# Mutating a minibinder against a WGR domain-containing protein

Our target is a WGR domain-containing protein from Alphaproteobacteria, or possibly one domain of it: MKLDLRIWKWRSESRYYTIRLQQNLFNEWTLINSWGGLQNNLGNLAVQTFGHIEDAINEIEVIGRKRRRRGYNIL

We start from this 71-residue minibinder: QPRIVDLTLDDAGRLTPESAAKLFSLPRTDGILRITFEGRTFEFAYLRSQPGRLAELASSPEFAERVRRAQ

Predicted complex (target, then binder):
């Protein structure tokens, strides 16, 4: 079964941005954001925590709009 | 800068001694716990603002099941 229902990926010509939505070991909703260059370099990582999944979804939508404005395409 | 911490659970669902030792020296930044258990890899957000909670959970009998279910 495909298990990618909670991951969003964007790519431009040279960069990537990935968001994973999951509950952590304490059942808190978290976004795990990873981004960087498509070349084999150290990436960046950020984690955000939300009490309600709806707030996490809203944040993903905000981030997605910013990525599209910056020339990323969703995969 | 390493913000991924690799942990291994043994066949009984307990952290190996090496992995358990890592809980006392976790980075003081947010990051990812990458847990190997039953031939699978599980990734979880790790938040520095929750010191001690992870160690208590990892010592509990429910830890292995929590790892299985949280993905």
């Amino acid at each position: 079964m495909k298990l990618d229902l909670r991951i969003w990926k964007w790519r431009s010509e040279s960069r990537y941005y990935t968001i994973r939505l999951q509950q952590n070991l304490f059942n808190e909703w978290t976004l795990i954001n990873s981004w960087g260059g498509l070349q084999n370099n150290l990436g960046n990582l950020a984690v955000q925590t939300f009490g309600h999944i709806e707030d996490a979804i809203n944040e993903i939508e905000v981030i997605g709009r910013k990525r599209r404005r910056r020339g990323y395409n969703i995969l | 800068q390493p913000r991924i911490v690799d942990l291994t659970l043994d066949d009984a669902g307990r952290l190996t001694p090496e992995s358990a030792a890592k809980l006392f020296s976790l980075p003081r930044t947010d990051g990812i716990l990458r847990i190997t258990f039953e031939g699978r890899t599980f990734e979880f957000a790790y938040l520095r603002s929750q010191p001690g909670r992870l160690a208590e959970l990892a010592s509990s009998p429910e830890f292995a099941e929590r790892v299985r279910r949280a993905q």

The site lies mostly on the target's strands. Target T30, I32, L45 and V47 offer a largely nonpolar surface, while target L25 and F26 sit in a loop. Binder E43 forms a salt bridge with target R20, and binder R53 forms one with target E28. From here on, target residues are labelled as such, and all others belong to the binder.

Every structure and binding effect we discuss is predicted from computer models, not measured. Each trial mutates the best design so far, which we call the working design.

Trial 1. With I32V+R53S, the modelled interface is likely far worse than that of the starting design, which we keep. I32, on strand 2, rests against target I32, while R53, on helix 2, lies against target F26 and pairs with target E28. The variant cannot be placed reliably. Shortening both side chains probably costs packing and the salt bridge, but we cannot divide the blame.

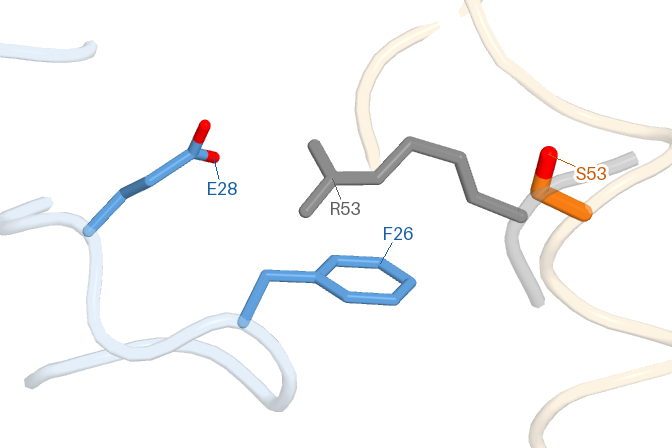
R53S laid onto the earlier pose, with the old side chain gray, the new one orange, and target F26 and E28 blue. Here and below, any dashes link polar atoms that lie close in one sampled model; some don't hold up in repeat predictions, and the text doesn't count them.

Trial 2. D30K+L33R is flagged for a possible large loss of predicted affinity, so we leave it behind. Beforehand, loop residue D30 contacts target V47, and L33, on strand 2, only grazes target L25. Afterwards, no dependable binding arrangement emerges. Reversing one charge and adding another at a hydrophobic strand position could each be disruptive.

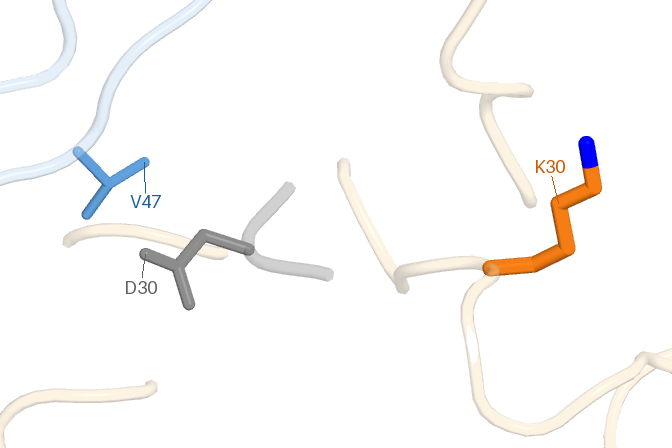
D30K laid onto the earlier pose, beside target V47.

Trial 3. Following I32L, the complex shows improved predicted binding, and this becomes the working design. Leucine keeps the contact with target I32 and also reaches target L45, although A45 loses its backbone hydrogen bond to target Q22. Leucine is the same size as isoleucine but branches farther from the backbone, a shape that seems to suit this hydrophobic patch.

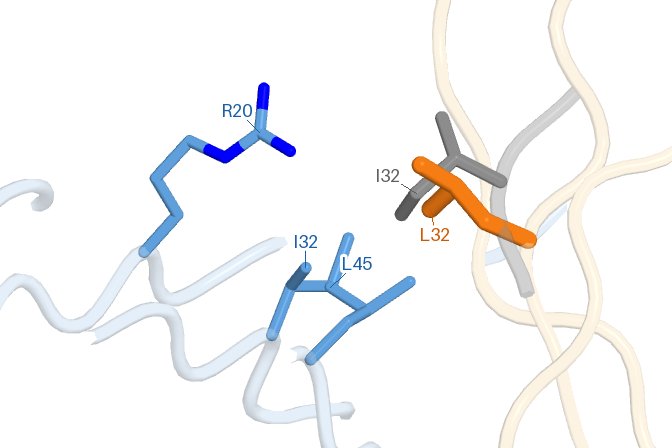
I32L with target R20, I32 and L45.

Trial 4. For R3H+L47E+P51I, the computed interface is likely better than the working design's, and all three mutations carry forward. In its loop, L47 simply leans on target T49. E47 contacts target V47 and T49, and hydrogen-bonds to both the backbone and side chain of the latter. H3 only brushes target L45, and position 51 makes no lasting contact before or after. Glutamate's ability to accept hydrogen bonds is the plausible explanation, though it is not tested alone.

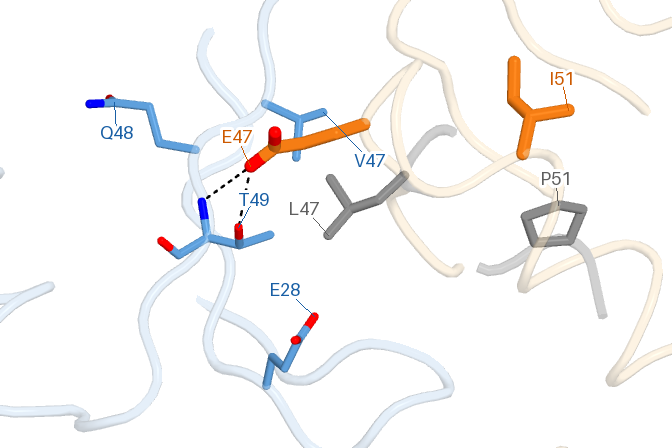
L47E+P51I with target E28, V47, Q48 and T49.

Trial 5. L32V+A45I raises a flag for a possible steep drop in predicted affinity, and we discard it. L32 and A45, on strands 2 and 3, both touch target I32, and between them cover target L45 and V47. The variant has no trustworthy placement. Valine may fall short, or isoleucine may crowd a space that fits alanine.

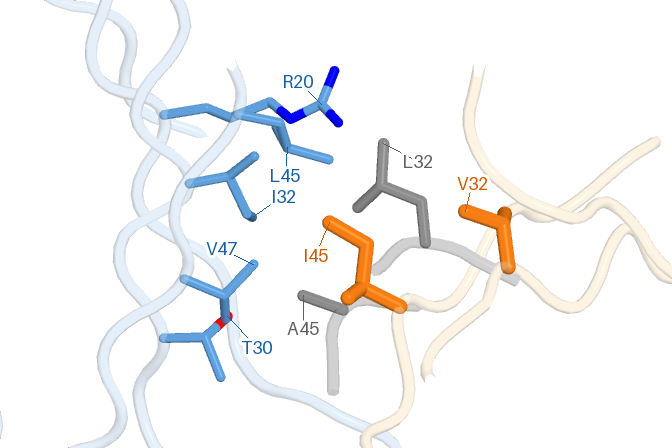
L32V+A45I with target R20, T30, I32, L45 and V47.

Trial 6. After P2L+L32I, modelled binding is impaired, so the working design stands. Loop residue 2 trades packing against target G43 for a backbone hydrogen bond to it and a contact with target L45. A45 also regains its bond to target Q22. However, residue 32 loses target I32, F44 loses target N24, and E47 stops packing against target T49. The lost packing may outweigh the new bonds, consistent with the earlier preference for leucine at 32.

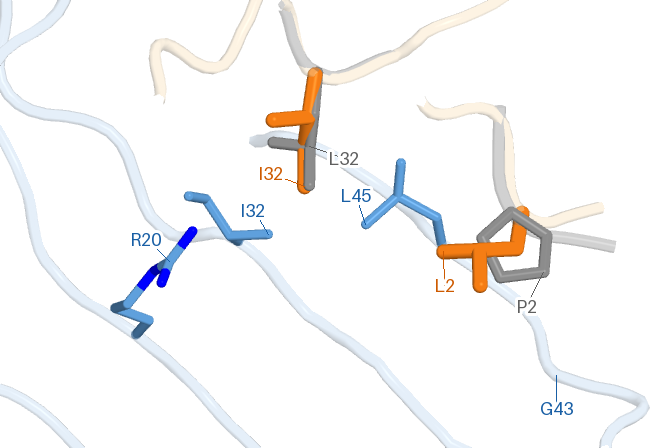
P2L+L32I with target R20, I32, G43 and L45.

Trial 7. The predicted interface for L57T+A70G likely improves on the working design's, and we adopt both. On helix 2, L57 touches target L25 and F26. The smaller threonine keeps only target F26, while F63 on helix 3 picks up target L25. Position 70 has no stable contact either way, and E47 loses its packing against target T49. Repacking around the target loop may help, but the contacts do not clearly explain the gain.

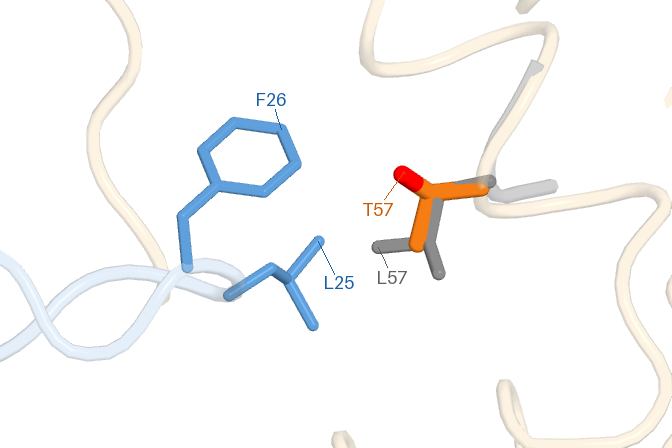
L57T with target L25 and F26.

Trial 8. P2N+V5T is flagged for a possible gain in predicted affinity, and both join the working design. Asparagine gives up proline's contacts with target G43 and L45, and H3 now settles against target L45. Position 5, on strand 1, has no regular partner on the target before or after. Any benefit looks indirect, perhaps a rearrangement of the binder's N-terminus.

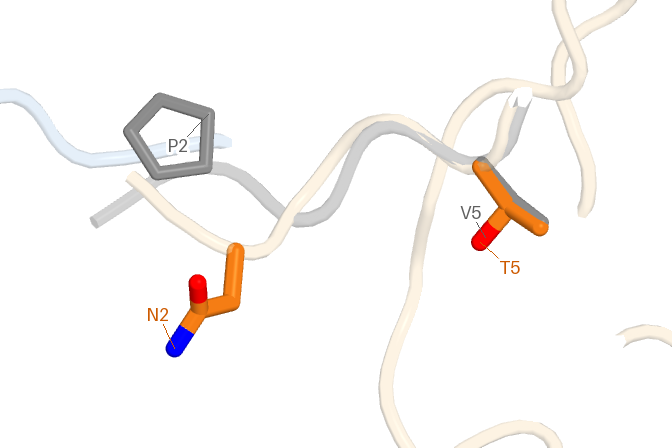
P2N+V5T, with the old binder laid onto the new pose and no target residue near enough to draw.

Trial 9. Following L33M+R53F+R66M, predicted binding is severely impaired, and we keep none of them. The binder shifts, with M33 meeting target L45 and A45 leaving target T30. Position 53 loses target F26 and the salt bridge to target E28, and now just skims target V47. On helix 3, M66 touches target L25 but cannot replace arginine's hydrogen bond to that residue's backbone. The arginines may help hold the binder in register.

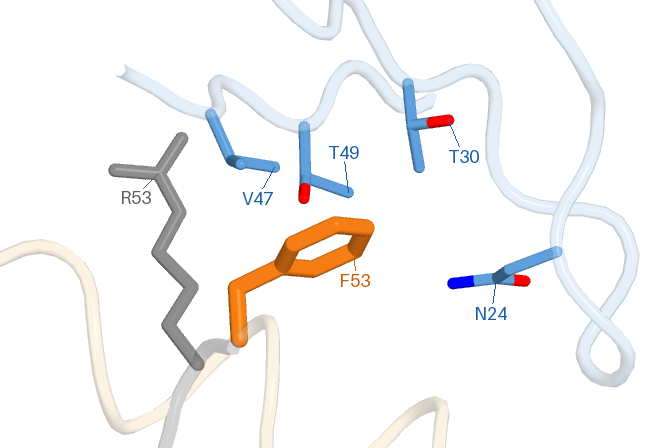
R53F with target N24, T30, V47 and T49, the old binder laid onto the new pose.

Trial 10. With L54V, the computed interface is likely far worse than the working design's, so leucine stays. This helix 2 position keeps target F26 and even adds target L25, as does T57. Yet F44 loses target N24, A45 loses target T30, and the salt bridge from R53 to target E28 breaks. Valine is shorter and less comfortable in a helix, so it may change how this helix sits.

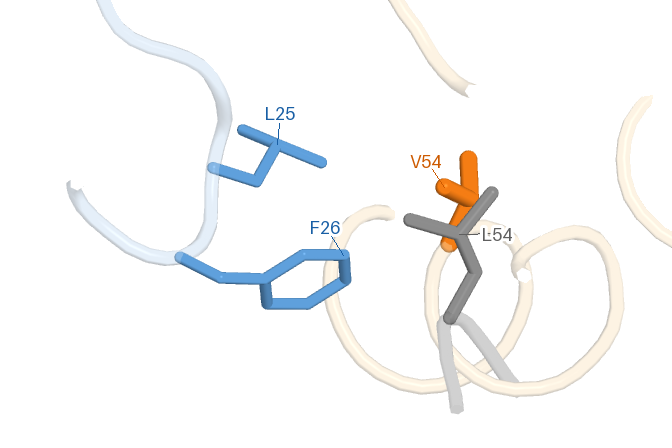
L54V with target L25 and F26.

Trial 11. The flag on L32F is a possible large loss of modelled affinity, and we set it aside. Phenylalanine touches target I32 and L45 just as leucine does. Around it, N2 replaces H3 against target L45, D30 loses target A46, and A45 loses target T30 while regaining its bond to target Q22. The ring is probably too bulky to leave its neighbours undisturbed.

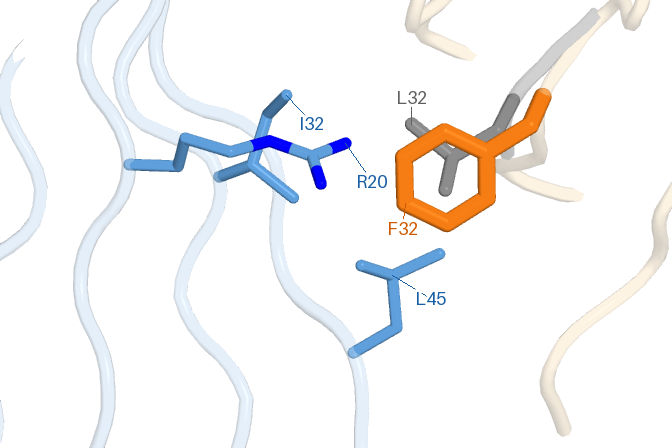
L32F with target R20, I32 and L45.

Trial 12. After T57F, the complex shows essentially unchanged predicted binding, and we retain threonine. The ring reaches target L25 as well as target F26, while R66 gains hydrogen bonds to target N27 and the backbone of target N24. Position 57 apparently has room for a large side chain, but the extra contacts bring no clear advantage.

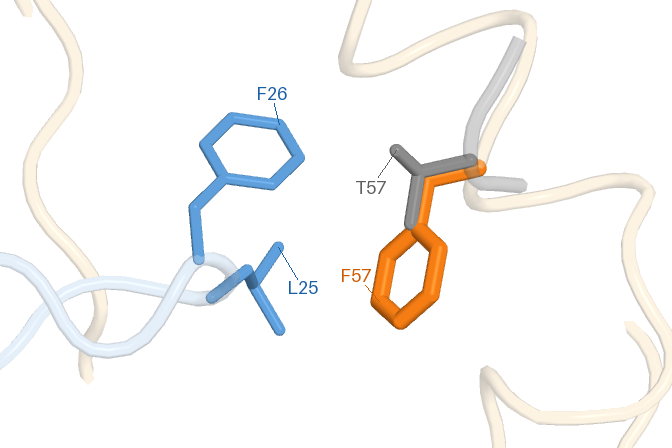
T57F with target L25 and F26.

Trial 13. For E43A+T57I, the modelled interface is likely far poorer than that of the working design, which stays. E43, on strand 3, supplies the salt bridge to target R20 and a backbone hydrogen bond to target Q22, while T57 touches target F26. The variant finds no convincing position. Since 57 accommodates leucine, threonine and phenylalanine, the missing carboxylate is the stronger suspect, though isoleucine is not cleared.

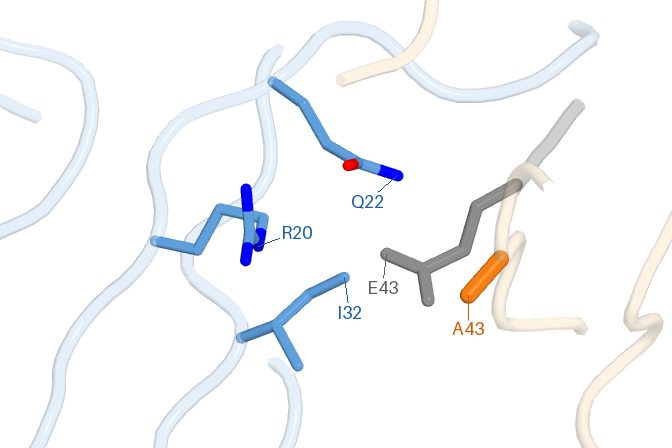
E43A with target R20, Q22 and I32.

Trial 14. D30W+Q50S draws a flag for a possible sharp fall in predicted affinity, and is dropped. Tryptophan spreads over target L45, A46 and V47, but loses aspartate's hydrogen bond to the backbone of target V47. On helix 2, serine loses glutamine's bond to target E28 and scarcely reaches target F26. E47 also loses its bond to the backbone of target T49. Broader hydrophobic contact seems a poor exchange for these polar links.

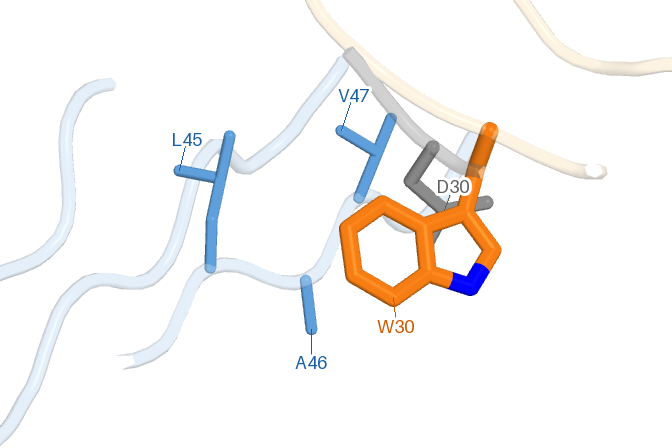
D30W with target L45, A46 and V47.

Trial 15. Following T41P, computed binding is about the same, and the working design keeps threonine. Neither residue at this strand 3 position makes a persistent contact with the target. Proline often disrupts strands, but it appears to be tolerated here.

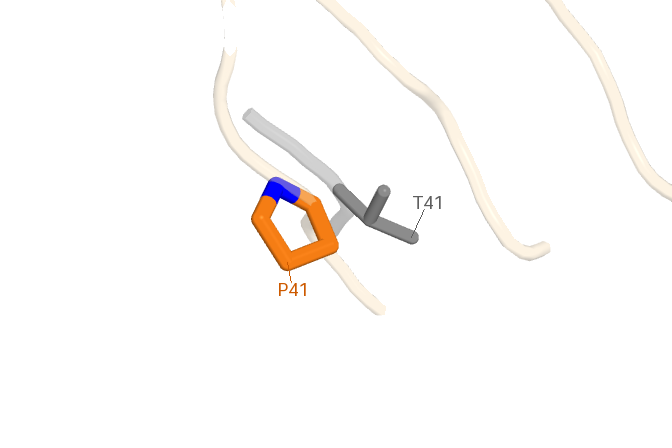
T41P, with no target residue near enough to draw.

Trial 16. With Y46F+E47R+S60T, the predicted interface is likely worse than the working design's, and nothing carries forward. Position 46 still only grazes target V47, and position 60 remains without a stable contact. R47 lies against target V47 and T49 and bonds to the threonine's side chain, but the bond to its backbone disappears. That backbone may need an acceptor, which arginine's side chain cannot supply, although the other mutations could contribute.

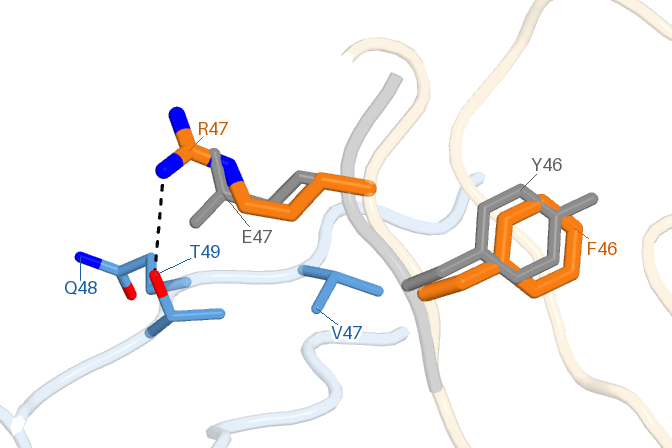
Y46F+E47R with target V47, Q48 and T49.

Trial 17. R53L+R66S is flagged for a possible major loss of computed affinity, and we do not keep it. The binder moves on the target. Position 53 exchanges target F26 and E28 for target V47, while position 66 leaves the backbone of target L25 to touch target R20 and hydrogen-bond to target Q22. D30 loses target A46, and L32 loses target L45. As in trial 9, replacing both arginines accompanies a shift, suggesting that one or both set the orientation.

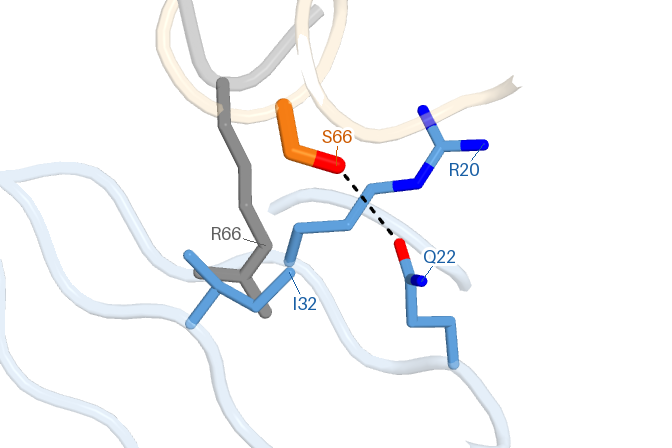
R66S with target R20, Q22 and I32, the old binder laid onto the new pose.

The best design overall is the one from trial 8, carrying P2N+R3H+V5T+I32L+L47E+P51I+L57T+A70G. Its interface is modelled with confidence and is predicted to be far better than the starting one. Here is its sequence: QNHITDLTLDDAGRLTPESAAKLFSLPRTDGLLRITFEGRTFEFAYERSQIGRLAETASSPEFAERVRRGQ

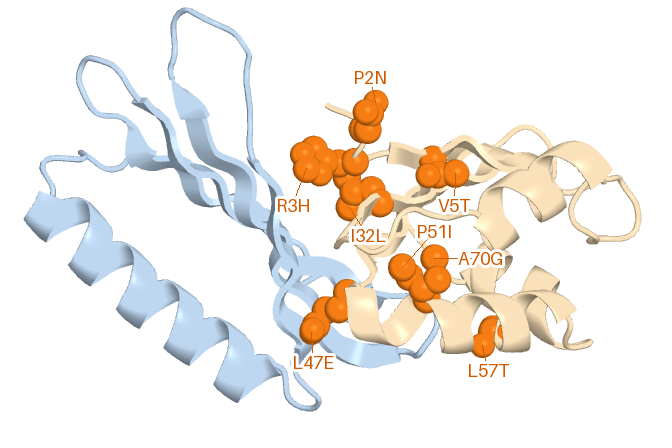
The whole final complex, with the target pale blue, the binder pale orange, and side chains that differ from the start as orange spheres.

So what does this target want from a binder? Over its strands, the predictions favor modestly sized hydrophobic residues: leucine at 32 against target I32 and L45, and alanine at 45 against target T30, I32 and V47. Around that patch they favor carboxylates, with E43 pairing with target R20, D30 bonding to the backbone of target V47, and E47 bonding to target T49. The case for A45 and these acidic residues rests on combined mutations.

At the loop bearing target L25 and F26, the predictions favor leucine at 54, alongside packing from F44 and F63, while threonine and phenylalanine serve about equally at 57. Long hydrogen-bond donors complete this side, again on evidence from combined mutations: Q50 and R53 engage target E28, and R66 reaches the backbone of target L25.

The predictions argue against phenylalanine or isoleucine at 32, valine at 54, replacing both arginines, and trading polar links for hydrophobic bulk. They favor judging each new contact by what it does to the rest of the interface.